Mutating a minibinder against a Lacticaseibacillus DUF956 family protein

The target, a DUF956 family protein or possibly one domain of it: MVESLNKTVEYAIKVNSMITPNDPKPGVMALGDNGLEYRANNGVGFIQVPWANITLIRAQIMGKKHVRGFFVDLDDGRSLNFVASDAIPALRVMRDHLGSDKLVRTKTIGRTVAKWWHNKFGKKTEA

The 65-residue starting binder: MERPFLELFDLEARLILASARKNPRAGRRFARVREEVFEEERHHFSPRFQRELRRELRALWRAID

Co-folded model of the target and the binder:
């Protein structure tokens, strides 16, 4: 049995892990003293990420008031995607551990011109 | 499915209890969130296992309180 990353949890939230985008994996993400821990409801999938290994959290904002989910960018170049309906309090806990310079917004859905520009020229990325 | 979930629950129960000792609101939220995900996904478990899991969840809640 893998030992827990955190000794205590400060906040827990329901998430779907989007490692396989066509097969979202429901589970619980626990944010604690040492990092974030995701455990799939099927008991098999564990993801443990120490705070020190996180380079960036990119929040997926839809409109002005809705967070769809977030990406966790790791120091080894990987990115993990989690979808959650109540992510704002979890993002605040992440900010408190990581610093606000490591929390950014990814581009909002629905801006066709901005997307076209990035597809054609690919330069001024906002996250 | 049932055996991996039991191993998950044993580990998480200890973590939930430790969390509740430090911050009761955080520990209770963690227990509630795990219970909610279990109930939403309960169709993956036999009725006997669901009864066993609910007994374990009740014991966890008593230990928190």
């Amino acid at each position: 049995m893998v030992e827990s990353l955190n000794k205590t949890v400060e906040y827990a939230i329901k998430v779907n892990s989007m490692i396989t985008p066509n097969d979202p994996k429901p589970g619980v993400m626990a944010l604690g003293d040492n990092g974030l821990e995701y455990r799939a409801n099927n008991g098999v999938g564990f993801i443990q990420v120490p705070w020190a290994n996180i380079t960036l959290i990119r929040a997926q904002i839809m409109g002005k008031k809705h967070v769809r989910g977030f990406f966790v960018d790791l120091d080894d170049g990987r990115s993990l995607n989690f979808v959650a309906s109540d992510a704002i309090p979890a993002l605040r806990v992440m900010r408190d551990h990581l610093g606000s310079d490591k929390l950014v917004r990814t581009k909002t859905i629905g801006r066709t011109v901005a997307k076209w520009w990035h597809n054609k020229f690919g330069k001024k990325t906002e996250a | 499915m049932e055996r991996p979930f039991l191993e998950l629950f044993d580990l998480e129960a200890r973590l939930i209890l430790a969390s509740a000792r430090k911050n009761p609101r955080a520990g209770r939220r963690f227990a509630r969130v795990r219970e909610e995900v279990f109930e939403e996904e309960r169709h993956h478990f036999s009725p006997r296992f669901q009864r066993e899991l609910r007994r374990e969840l009740r014991a966890l809640w008593r230990a928190i309180d």

The site combines target strands bearing A12, K14, V28, A30 and R39 with loops around V9 and N41. The binder's first two helices lie across it. All structures and effects here come from comparing computed models, not from measurement. Each variant is made from the best design so far, the incumbent, and judged against it. Mutated positions always belong to the binder.

Q: What does F to L at position 30 do? In helix 2, F30 rests against target V9, A12, V28 and A30.

A: It is predicted to be neutral, and the incumbent stays. L30 keeps only target V9 and A12, suggesting that a smaller hydrophobic side chain suffices.

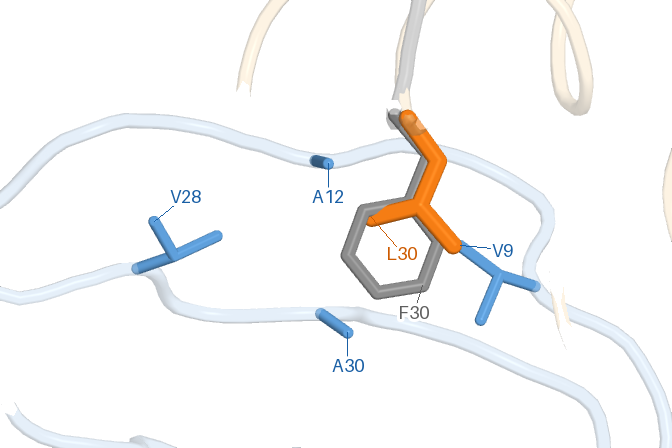
F (gray) to L (orange) at position 30, with target V9, A12, V28 and A30 in blue. Only one of the repeated predictions is pictured each time, with dashes for its possible hydrogen bonds; some don't hold up in repeat predictions, and the text doesn't count them.

Q: What about A to D at position 26, where helix 2 meets target E10?

A: The prediction is strongly deleterious, with no reliable binding pose. Aspartate probably brings negative charge too near that glutamate.

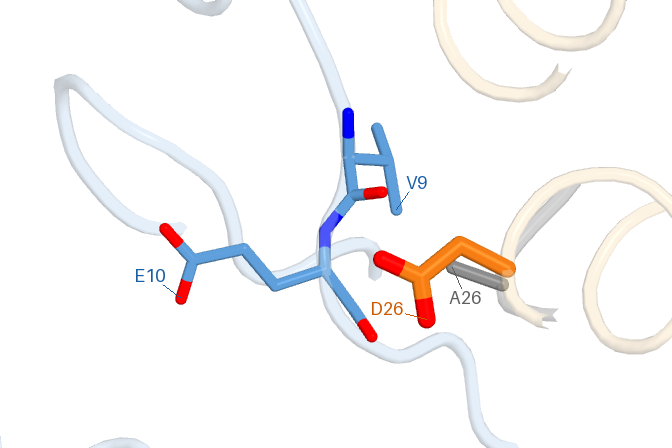
A to D at position 26, overlaid on the incumbent's pose beside target V9 and E10.

Q: How does L to E at position 11 fare? In helix 1, L11 only grazes target M1, V2, S4, R39 and F46.

A: Predicted to be beneficial, this variant becomes the incumbent. E11 lies against target E3 and S4 and hydrogen-bonds to the S4 backbone, which may secure a previously loose contact.

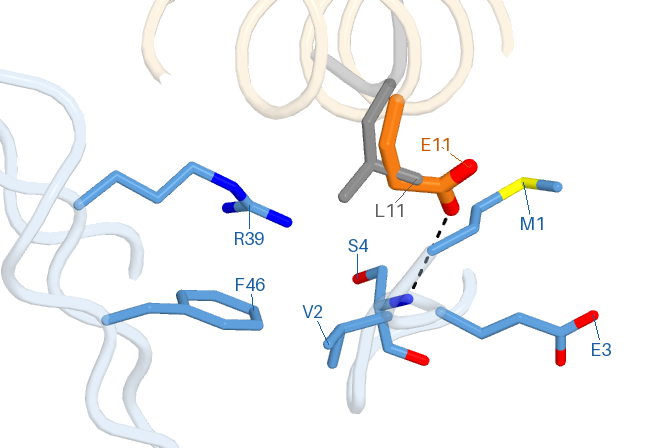
L to E at position 11, near target E3, S4 and R39.

Q: What follows from L to S at position 8, E to W at position 12 and R to K at position 42? In helix 1, L8 touches target G43 and F46, and E12 touches target R39. R42, in helix 2, has no lasting contact.

A: The combination is predicted to be beneficial, and all three mutations carry forward. W12 spreads over target V28, A30, E37 and R39, while S8 hardly reaches the target and K42 stays free. The broad indole ring covering the strands is the likeliest cause, though it is not tested alone.

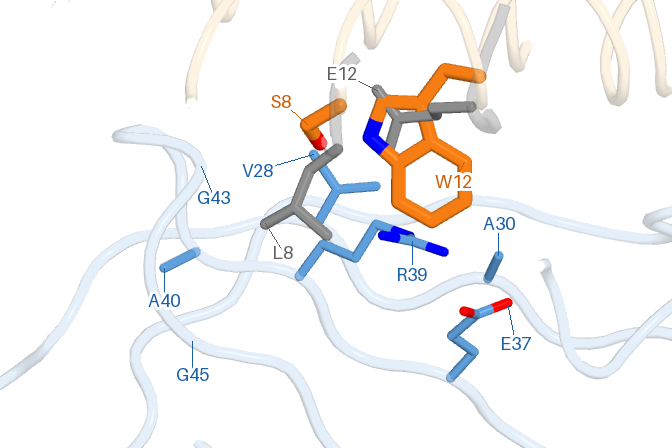
E to W at position 12 and L to S at position 8, with target V28, A30, E37, R39 and G43.

Q: What happens with F to L at position 5 and V to P at position 33? F5, in helix 1, meets target N41; V33, in helix 2, meets target A12, K14 and V28.

A: The pair is predicted to be highly deleterious and yields no convincing complex. Proline may disrupt helix 2, although losing the F5 ring could also matter.

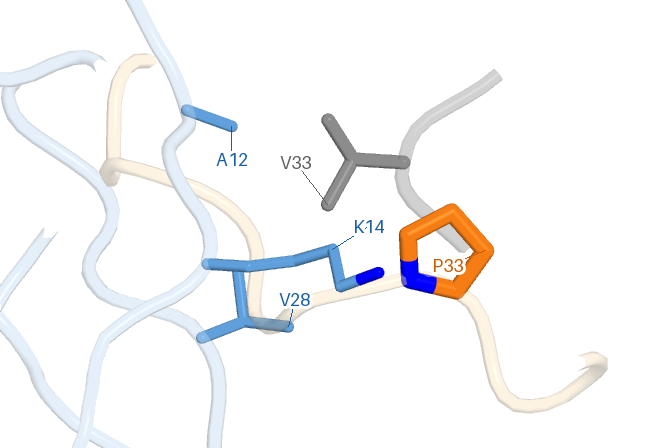
V to P at position 33, overlaid on the incumbent's pose near target A12, K14 and V28.

Q: How about W to F at position 12, F to L at position 30 and V to I at position 33? W12 covers target V28, A30, E37 and R39; F30 touches target V9 and A12; V33 touches target A12, K14 and V28.

A: A strongly deleterious effect is predicted. F12 reaches only target V28, I33 lacks the contact with target K14, and L30 keeps both partners. Since L30 alone is neutral in the starting design, the smaller ring at position 12 is the leading suspect.

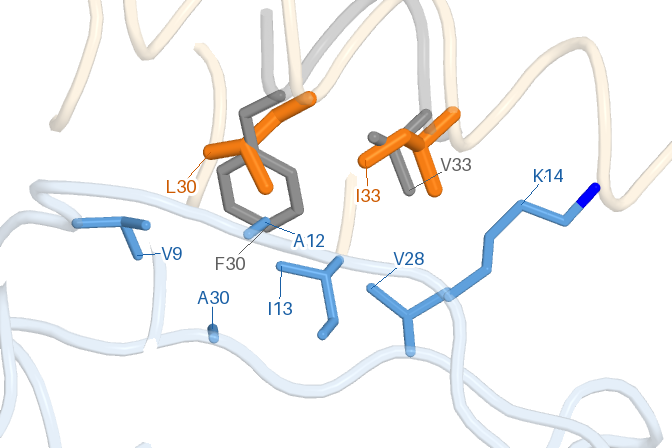
V to I at position 33 and F to L at position 30, with target V9, A12, K14 and V28.

Q: What does P to R at position 24 do? This helix 2 proline has no persistent target contact.

A: It is predicted to be severely deleterious, leaving the binder's placement uncertain. Contacts do not explain this; the proline may help shape the binder itself.

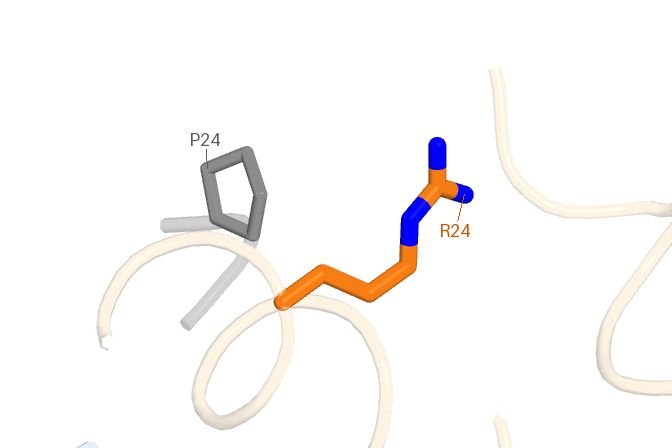
P to R at position 24, overlaid on the incumbent's pose, with no target residue close enough to draw.

Q: What if W to F at position 12 and F to L at position 30 accompany V to N at position 33? Together, the old residues cover target V9 and the strand surface around A12 and V28.

A: This is predicted to be strongly deleterious, and no dependable pose emerges. A polar asparagine facing nonpolar side chains may compound the loss of tryptophan.

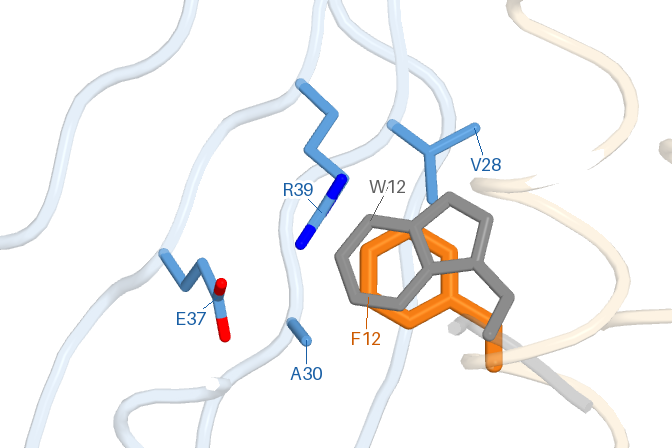
W to F at position 12, with target V28, A30, E37 and R39.

Q: How does R to Y at position 29 fare? From helix 2, R29 hydrogen-bonds to target Y11 and the A12 backbone, and forms a salt bridge with target D86.

A: The predicted effect is highly deleterious, with no trustworthy pose. Tyrosine lacks arginine's charge and probably cannot reproduce its hydrogen bonds.

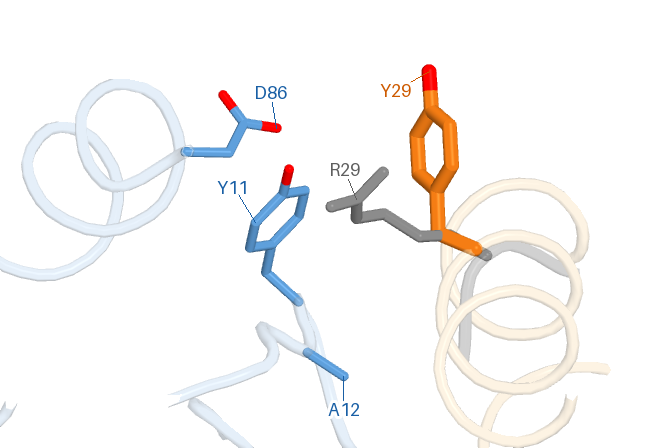
R to Y at position 29, with target Y11, A12 and D86.

Q: What comes of F to D at position 5 and S to A at position 19? F5 leans on target N41, while S19, in helix 1, hydrogen-bonds to the backbone of target V9.

A: Together they are predicted to be strongly deleterious, and the binder cannot be placed reliably. An aromatic ring and a bonding hydroxyl both disappear, and either loss could be responsible.

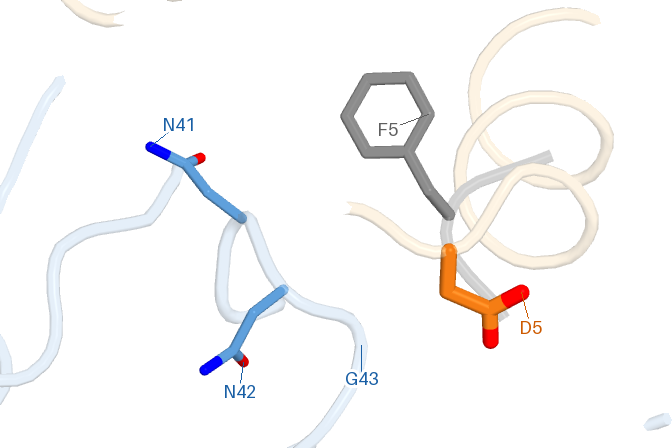
F to D at position 5, with target N41, N42 and G43.

Q: What about E to V at position 11 and V to I at position 33? E11 hydrogen-bonds to target S4, and V33 sits against target A12, K14 and V28.

A: The pair is predicted to be beneficial and gives the new incumbent. V11 contacts target S4 and R39, while I33 keeps the same partners. Compact valine may fit well between loop and strand, but this variant cannot separate the two mutations.

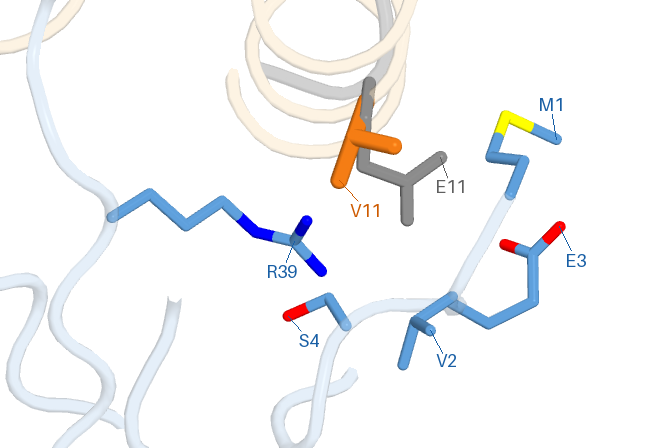
E to V at position 11, with target E3, S4 and R39.

Q: What happens with L to A at position 15, S to W at position 19 and E to A at position 41? In helix 1, L15 touches target S4, N6, K7 and V9, and S19 bonds to target V9. E41, in helix 2, meets target N41.

A: The prediction is severely deleterious, without a credible pose. Plausibly, the alanines remove packing while tryptophan crowds the target loop.

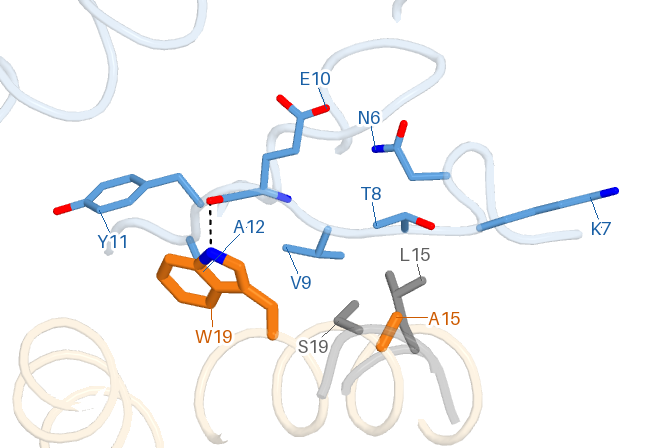
L to A at position 15 and S to W at position 19, with target N6, K7, T8 and V9.

Q: How do A to E at position 18 and F to Y at position 30 fare? A18, in helix 1, brushes target K7 and T8; F30 touches target V9 and A12.

A: They are predicted to be strongly deleterious. Both positions keep their partners, but binder W12 loses target V28, A30 and E37. The added hydroxyl may disturb that neighboring packing, though E18 could contribute.

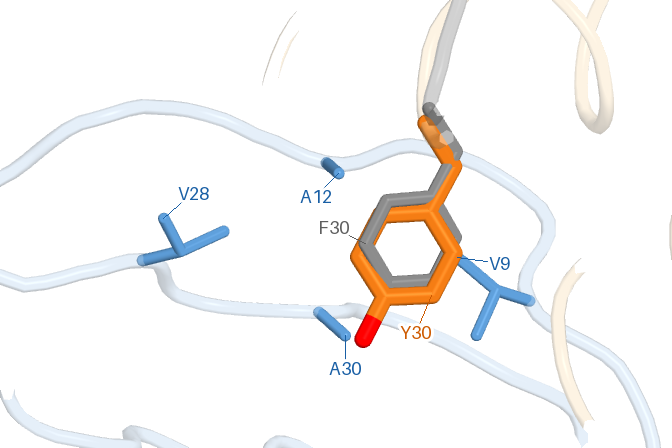
F to Y at position 30, with target V9, A12, V28 and A30.

Q: What follows from F to V at position 5, E to L at position 40 and E to A at position 41? F5 touches target N41 and N42, E40 in helix 2 forms a salt bridge with target K14, and E41 touches target N41.

A: A highly deleterious effect is predicted, with the pose unresolved. Losing the salt bridge, shrinking the side chains around target N41, or both could account for it.

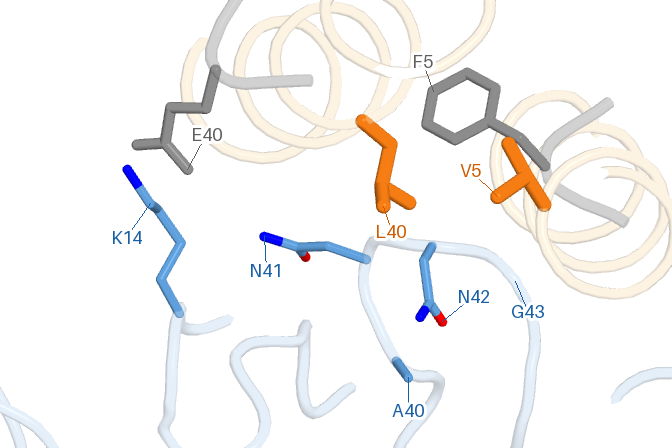
F to V at position 5 and E to L at position 40, overlaid on the incumbent's pose near target K14, N41 and N42.

Q: What does V to E at position 11 do alone? V11 rests on target S4 and R39.

A: This reversal is predicted to be strongly deleterious. E11 regains its bond to the target S4 backbone but lacks the R39 contact, and binder W12 loses target V28. Valine, rather than I33, therefore probably explains their joint gain. Since glutamate outperforms leucine earlier, shape seems to matter beyond hydrophobicity.

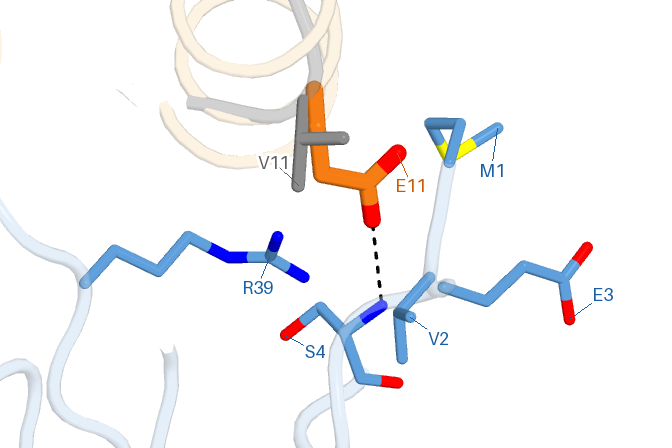
V to E at position 11, with target E3, S4 and R39.

Q: What about M to L at position 1, where the binder's tip skims target N42?

A: The mutation is predicted to be neutral and is not kept. L1 makes equally faint contact, so this position likely contributes little.

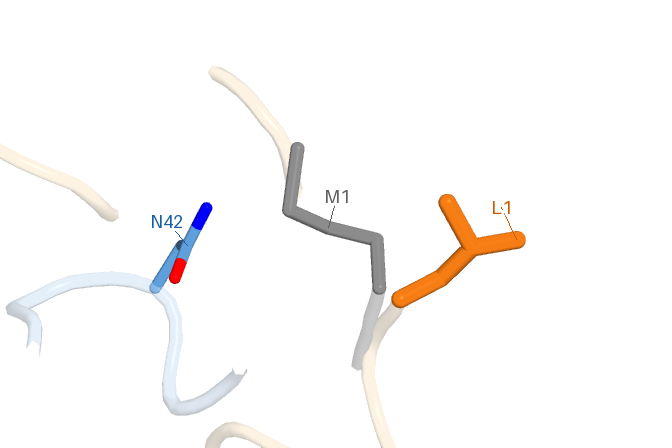
M to L at position 1, beside target N42.

Q: How do P to A at position 4 and S to T at position 8 fare? In helix 1, P4 lies on target G43 and V44, and S8 grazes target R39, A40 and G43.

A: The predicted result is neutral, so the incumbent stands. A4 keeps only target G43, while T8 settles against target R39. Small losses and gains may cancel.

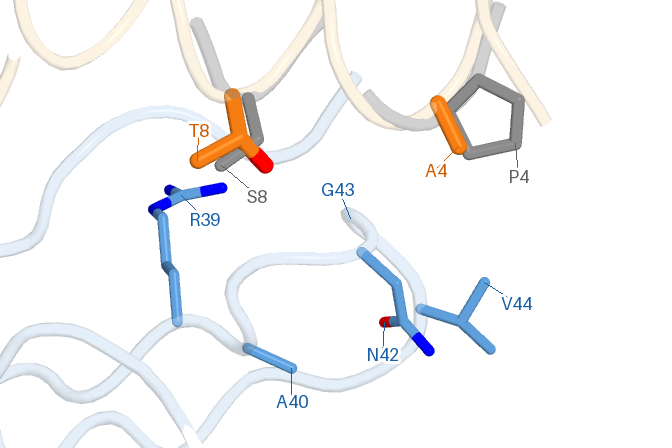
P to A at position 4 and S to T at position 8, with target R39, G43 and V44.

Q: What comes of S to L at position 8, W to D at position 12 and E to R at position 52? S8 makes only glancing contact, W12 covers target V28, A30, E37 and R39, and E52, in helix 3, has no stable partner on the target.

A: The variant is predicted to be strongly deleterious. L8 touches target R39 and G43, R52 stays free, and D12 makes only a salt bridge with target R39. That charge pair probably cannot replace tryptophan's broad packing.

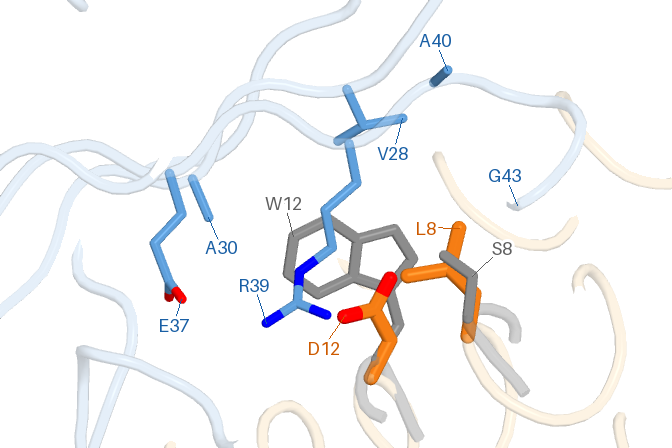
W to D at position 12 and S to L at position 8, with target V28, A30, E37, R39 and G43.

The best design overall carries the new residues S8, V11, W12, I33 and K42. It is predicted to be far better than the start, with a confidently modelled interface.

Its sequence: MERPFLESFDVWARLILASARKNPRAGRRFARIREEVFEEEKHHFSPRFQRELRRELRALWRAID

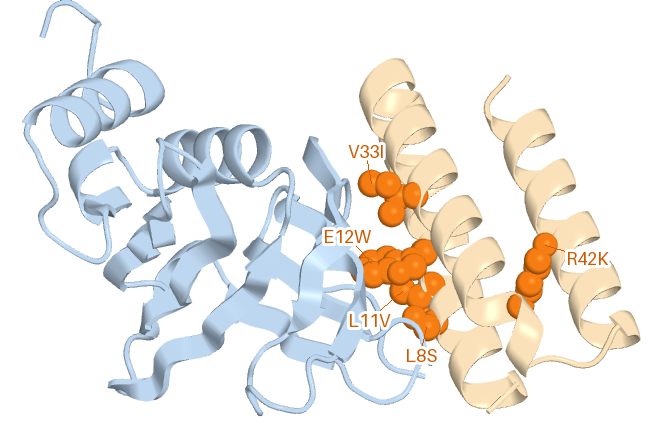
The whole final complex, with the target pale blue, the binder pale orange and side chains that differ from the start as orange spheres.

Against this target, the predictions favor a large aromatic at binder position 12 over target V28, A30, E37 and R39, and a compact valine at position 11 against target S4 and R39. They also favor nonpolar side chains at positions 30 (F, or L in the starting design) and 33 (V or I) around target A12, and arginine at position 29 to bond with target Y11 and the A12 backbone. On evidence from combined mutations only, they favor keeping binder F5 and E41 against target N41, L15 and the S19 hydroxyl beside target V9, and an acidic E40 opposite target K14.

The predictions disfavor an acid at position 26 and the replacement of binder P24 with arginine. Less certainly, they argue against shrinking W12, adding a hydroxyl at position 30, or placing proline or asparagine at position 33.